How can a binder grip a surface where charged and polar groups sit among hydrophobic side chains and exposed backbone? This site on a GYD family protein from Burkholderia sp. RF2-non_BP3 spans a helix and neighboring strands, and covering it means replacing the hydrogen bonds its polar groups make with water. All structures and binding effects here are computed, and confirming them would take experiments.

The target sequence: MPTFVMLTRVSPDAVKTPEKLAELEHHAVHRLQKTCGQIEWLHNFALMGRYDYLDIFTAPDLDTAFRISAGMRTLGHASVEIFPAVEWKVFKALVASLD

The starting nanobody (VHH): QVQLVESGGGSVQAGGSLRLSCAASGYISSISTAGWFRQAPGKEREGVAALLTRDGTTYYADSVKGRFTVSLDNAKNTVYLQMNSLKPEDTALYYCAAILSAKFSLRNDNLVDYWGQGTQVTVSA

Residues are numbered sequentially along each chain, not by an antibody scheme. Each variant is compared with the baseline, the best design so far.

What does A102H do in the binder's CDR3 loop? Predicted binding is weaker. Alanine rests against target E25 and V29 on the helix, its backbone hydrogen-bonded to E25. The histidine variant cannot be placed reliably, so contacts offer no explanation.

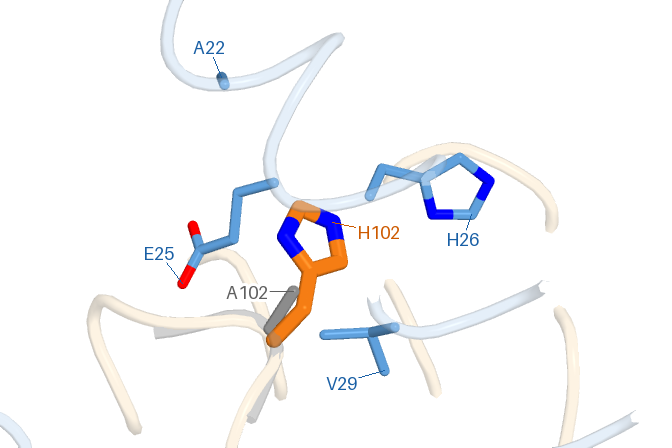
A102H is shown with the old side chain gray, the new one orange, and target A22, E25, H26 and V29 blue. In every panel, a dashed line is a polar contact in that particular model; the discussion ignores those that don't recur across predictions.

How does D55T+K103V fare? Predicted affinity decreases. Binder D55, in CDR2, hydrogen-bonds to target H26, while K103, in CDR3, touches target V29, W41 and N44 and forms a salt bridge with the target's own D55. The new contacts are uncertain, but valine cannot supply that charge pair, which may contribute.

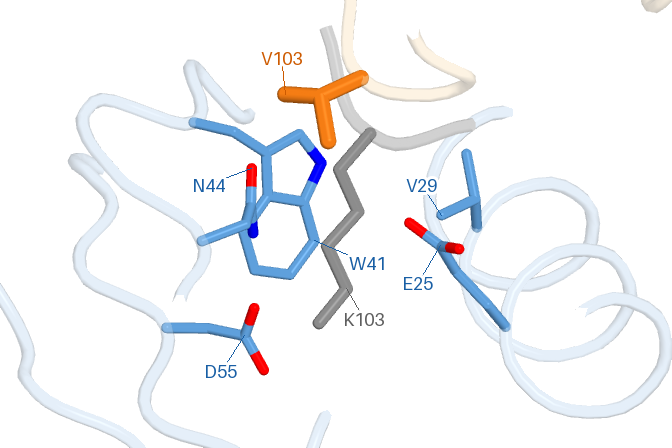
K103V is shown with target E25, V29, W41, N44 and D55.

What about A102Y+N110Y, both in CDR3? This is a better predicted binder and becomes the baseline. Y102 gives up target E25 and lies against H26 and V29. Y110 still touches target L42 but loses asparagine's hydrogen bond to its backbone. Broader aromatic packing may outweigh the lost bonds, though neither substitution can be credited alone.

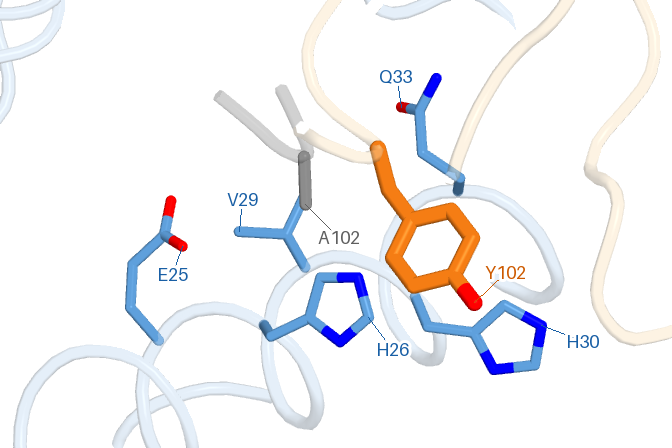
A102Y appears beside target E25, H26, V29, H30 and Q33.

What follows from L100H+Y110Q? Predicted binding is weaker. Neither residue at CDR3 position 100 contacts the target consistently, and Q110 trades packing against target L42 for a hydrogen bond to H43. The cost could lie in the missing ring or in a change within the loop.

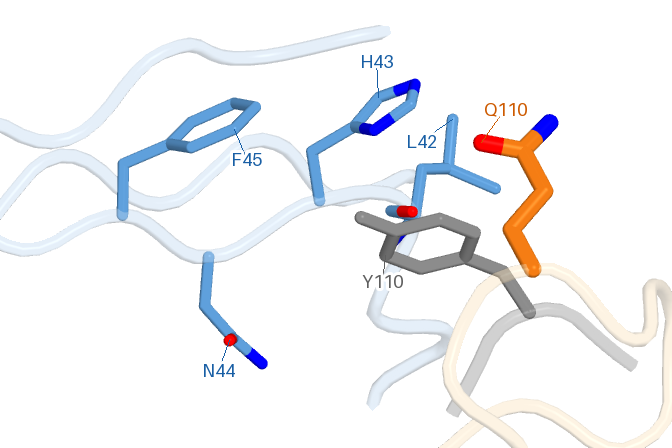
Y110Q is shown with target L42, H43, N44 and F45.

How does K103L+R107T compare? Predicted affinity decreases sharply, and no dependable pose emerges. Both substitutions remove positive charge from CDR3, where K103 pairs with target D55 and R107 leans on target E40. A poorer match to these acidic residues is a plausible cause.

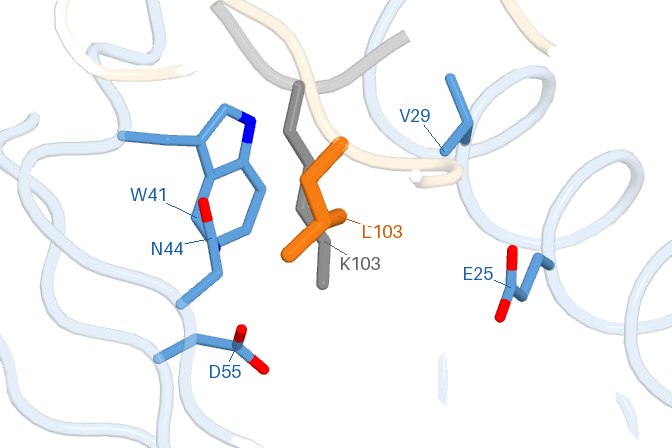
K103L appears among target E25, V29, W41, N44 and D55.

What does R54N do in CDR2? It gives a poorer predicted binder. Arginine has no persistent target contact in this baseline, whereas asparagine touches and hydrogen-bonds to target H26. The contacts therefore do not explain the result, although losing the positive charge might.

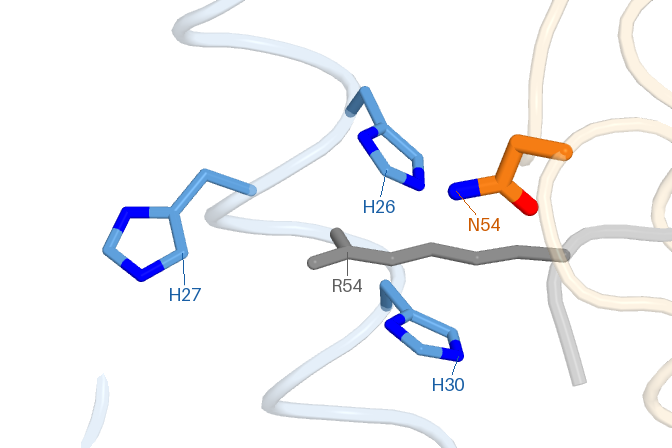
R54N is shown near target H26, H27 and H30.

What happens with F104Y+Y110F? Predicted binding is much weaker. F104, in CDR3, only grazes target Q33, I39 and W41, and Y110 rests on target L42. One ring gains a hydroxyl and the other loses one, but without a reliable pose the reason for so large an effect is unclear.

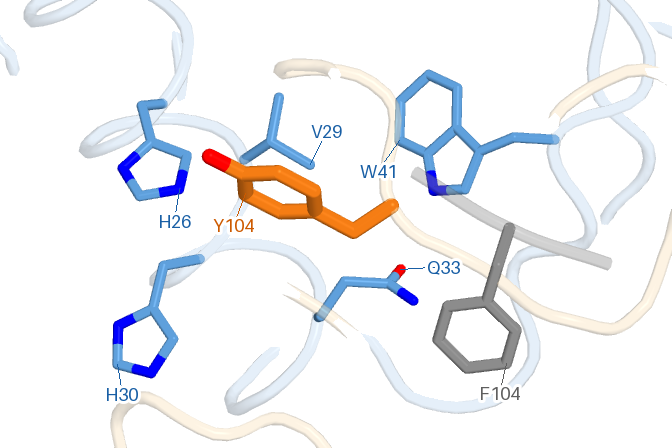
F104Y is overlaid on the baseline pose beside target V29, Q33 and W41.

And K103M+F104N? This is a far poorer predicted binder, with uncertain placement. Methionine cannot reproduce lysine's salt bridge to target D55, and asparagine puts a small polar group where a ring brushes target W41. Either loss could matter.

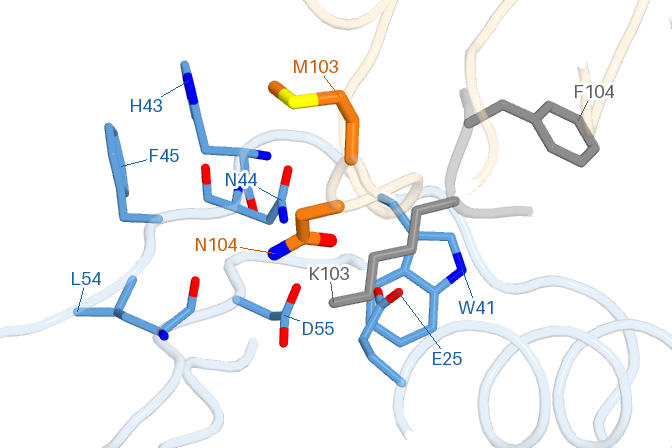
K103M+F104N is overlaid on the baseline pose near target E25, W41, N44 and D55.

Where does F104V+Y110N lead? Predicted affinity decreases greatly. The variant removes the rings beside target W41 and L42, and its contacts are unresolved. Since F104 touches the target so lightly, any contribution it makes may come through shaping CDR3.

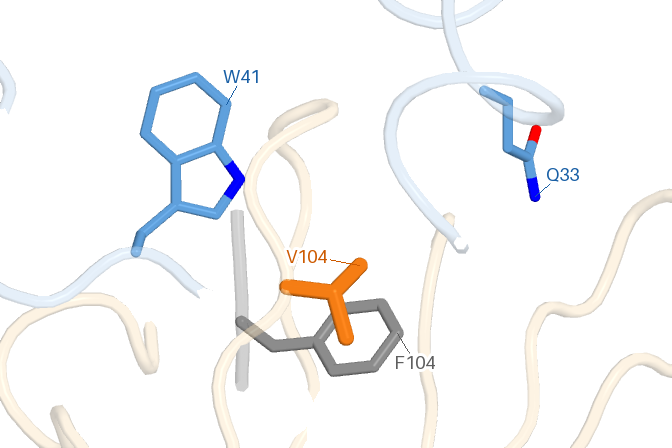
F104V appears with target Q33 and W41.

What is the effect of R54K+L111F? Predicted binding is stronger, and both substitutions join the baseline. K54 settles against target H30, where arginine has no steady partner. In CDR3, F111 keeps leucine's contacts with target W41 and H43 and adds L42 and N44. Either gain could help, even as K103 loses its packing against target D55.

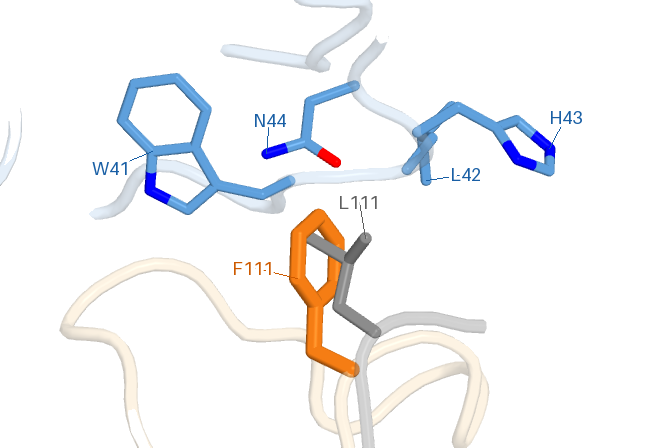
L111F is shown against target W41, L42, H43 and N44.

How does L52F+F104A perform? Predicted binding is far weaker. L52, in CDR2, skims target H30 and Q33, while F104 now shares a backbone-to-backbone hydrogen bond with target W41. Alanine could make that bond too, so altered loop shape or crowding at 52 may be responsible, but there is no trustworthy pose to check.

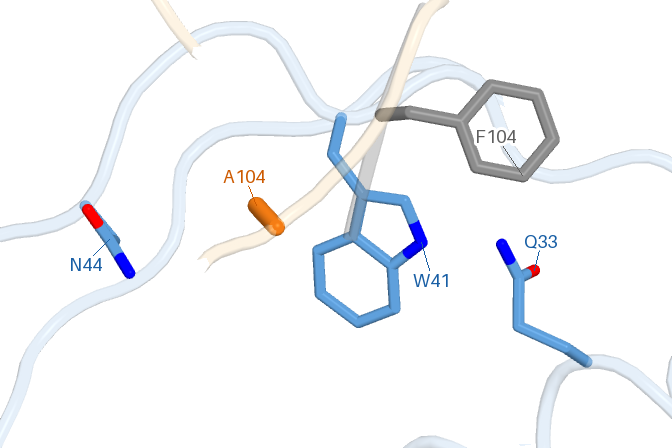
F104A is overlaid on the baseline pose with target Q33, W41 and N44.

What comes of Y59T+S105M? Predicted affinity decreases steeply. Y59, in CDR2, hydrogen-bonds to the backbone of target Q33, and S105, in CDR3, to target E40. The new arrangement is uncertain, but threonine may be too short to reach, and methionine lacks serine's hydroxyl.

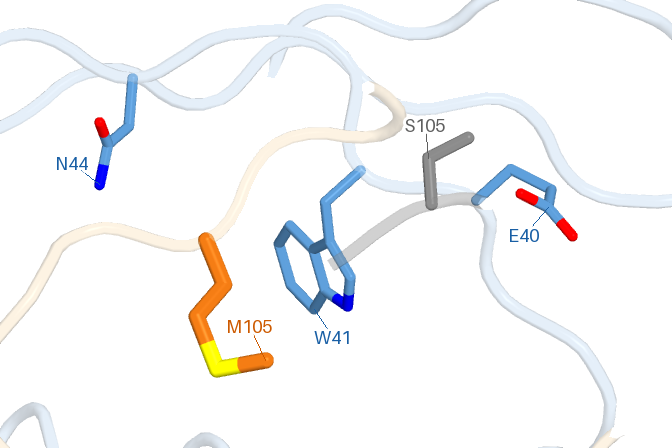
S105M is overlaid on the baseline pose near target E40, W41 and N44.

What if Y102A+Y110N restores two starting residues? The result is a much poorer predicted binder that cannot be positioned confidently. In this baseline, Y102 covers target H26, V29 and H30 and bonds through its backbone to Q33. Y110 touches target H43 and bonds to the backbone of N44. Together, the tyrosines appear to anchor CDR3 across helix and strand.

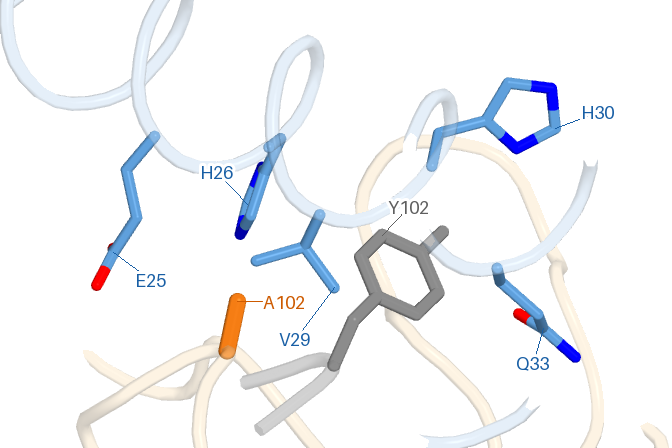
Y102A appears beside target E25, H26, V29, H30 and Q33.

How about K54S+K103M? Predicted binding is weaker. S54 hydrogen-bonds to target H30 instead of packing against it, and binder D55 loses its bond to that histidine. M103 keeps contact with target V29 and W41 and touches N44 and D55, but forfeits lysine's salt bridges to target E25 and D55. Packing alone may not replace charge.

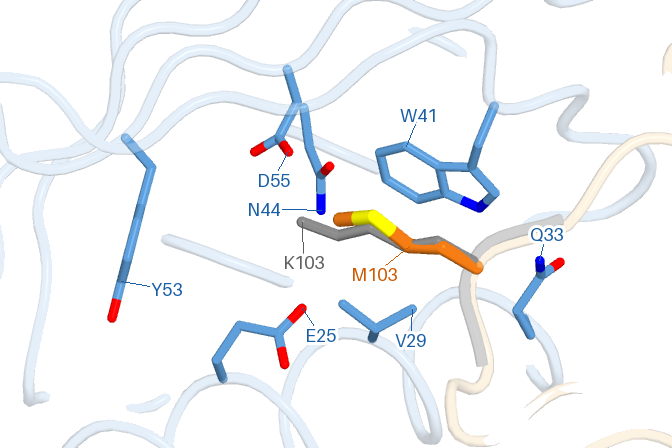
K103M is shown among target E25, V29, W41, N44 and D55.

What does Y110N+F111L change? Predicted affinity decreases. N110 bonds to the backbone of target L42 instead of N44 and leaves H43, while L111 no longer reaches target N44. Contacts also rearrange elsewhere, with S32 in CDR1 losing its bond to target H26. Reduced coverage of the strand is one possible cause.

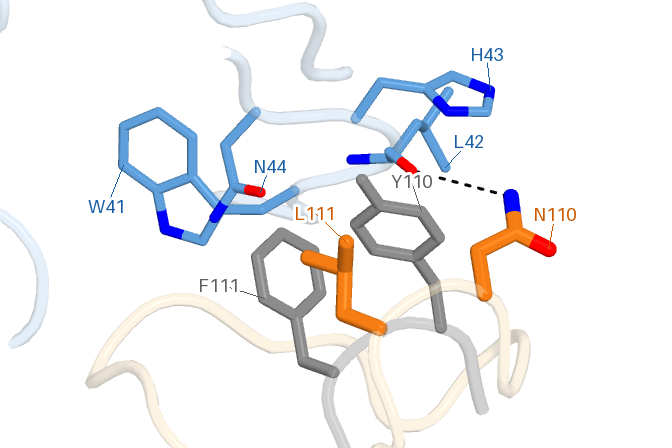
Y110N+F111L appears with target W41, L42, H43 and N44.

How does Y102F+L106P turn out? Predicted binding is much weaker, and the pose is uncertain. Phenylalanine keeps the ring that covers the target helix but drops its hydroxyl. L106, in CDR3, hydrogen-bonds through its backbone to target E40. Proline has no backbone NH to donate and restricts the loop's shape, so it is a plausible cause, though the two effects cannot be separated.

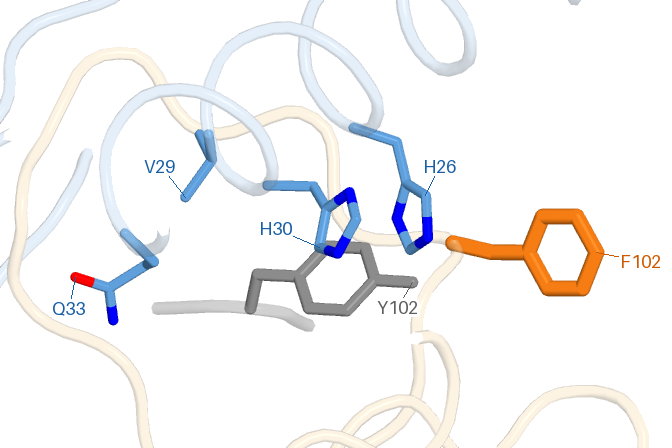
Y102F is overlaid on the baseline pose beside target H26, V29, H30 and Q33.

What does F111Y do? Predicted affinity increases, making this the baseline. The ring keeps target W41, H43 and N44, gives up L42 and adds a hydrogen bond to N44. Nearby, R107 gains a bond to target T58, N108 bonds to the backbone of target L42, and Y110 packs against that leucine. The added hydroxyl probably suits this partly polar patch and helps settle the loop.

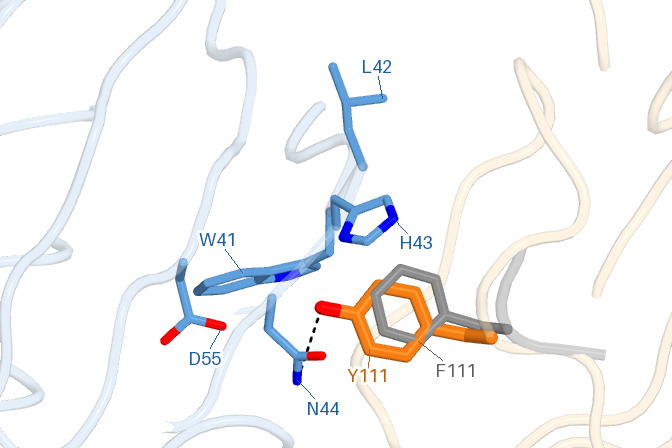
F111Y is shown with target W41, L42, H43, N44 and D55.

And F104I+Y111H? This is a far poorer predicted binder. I104 preserves the backbone bond to target W41. H111 touches W41 and bonds to its backbone but loses target H43 and N44. Binder Y102 also loses its bond to target Q33, and Y110 its packing against target L42. Histidine may be too short to span the patch, although the missing ring at 104 could also unsettle the loop.

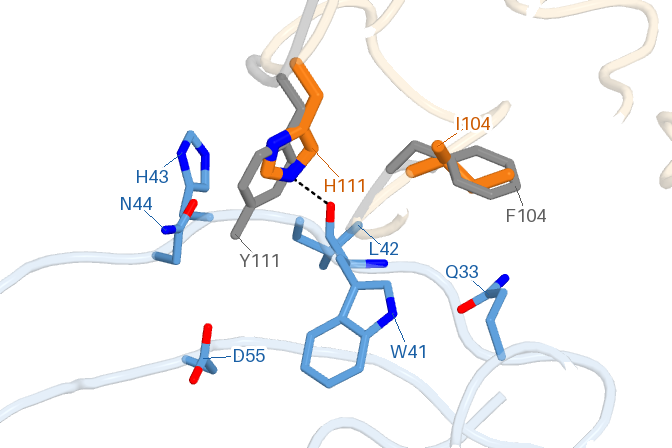
F104I+Y111H appears with target Q33, W41, L42, H43, N44 and D55.

What results from Y102A+Y111L? Predicted affinity decreases sharply, and the binder shifts on the target. A102 keeps target V29 and returns to E25, leaving H26, H30 and Q33. L111 touches target W41 and L42 but not H43 or N44. Binder S32 and D55 also lose their bonds to the helix histidines, suggesting that the two rings together help hold the other loops in place.

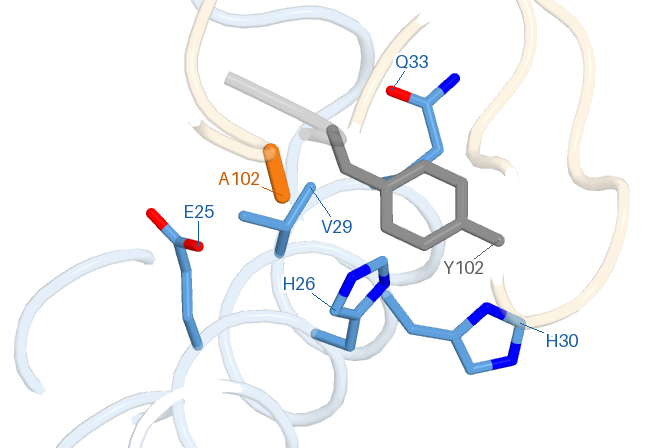
Y102A is shown beside target E25, H26, V29, H30 and Q33.

Which design is best overall? It carries R54K+A102Y+N110Y+L111Y relative to the start and is a far better predicted binder, with moderate confidence in its modelled interface.

Its sequence: QVQLVESGGGSVQAGGSLRLSCAASGYISSISTAGWFRQAPGKEREGVAALLTKDGTTYYADSVKGRFTVSLDNAKNTVYLQMNSLKPEDTALYYCAAILSYKFSLRNDYYVDYWGQGTQVTVSA

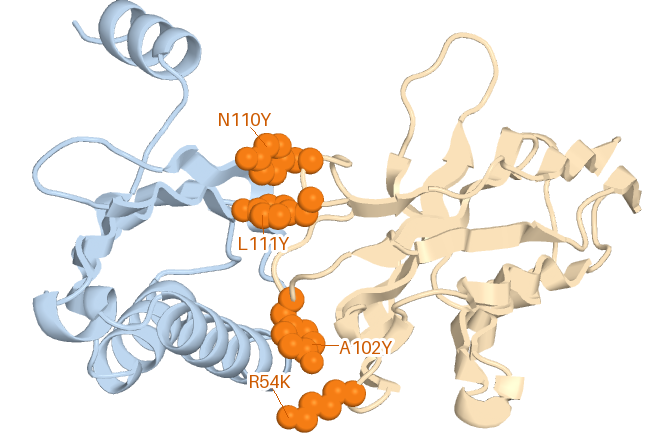
The whole final complex is shown with the target pale blue, the binder pale orange, and the side chains that differ from the start as orange spheres.

What does this target want from a binder? The predictions favor a CDR3 that bridges helix and strand with tyrosines: Y102 over target H26, V29 and H30, and Y110 and Y111 along target W41 through N44. Of these gains, only the hydroxyl at 111 is isolated by a single substitution. They also favor lysine at 103 to pair with target E25 and D55, phenylalanine at 104, and a small hydrogen-bonding residue at 105 and arginine at 107 beside target E40. In CDR2, K54, D55 and Y59 support the interface along target H30, Q33 and K34.

The predictions disfavor variants that shrink the aromatic side chains, remove positive charge at 54, 103 or 107, or put proline at 106, where the backbone bonds to the target. Most of that evidence comes from paired substitutions, so the share of each position remains uncertain.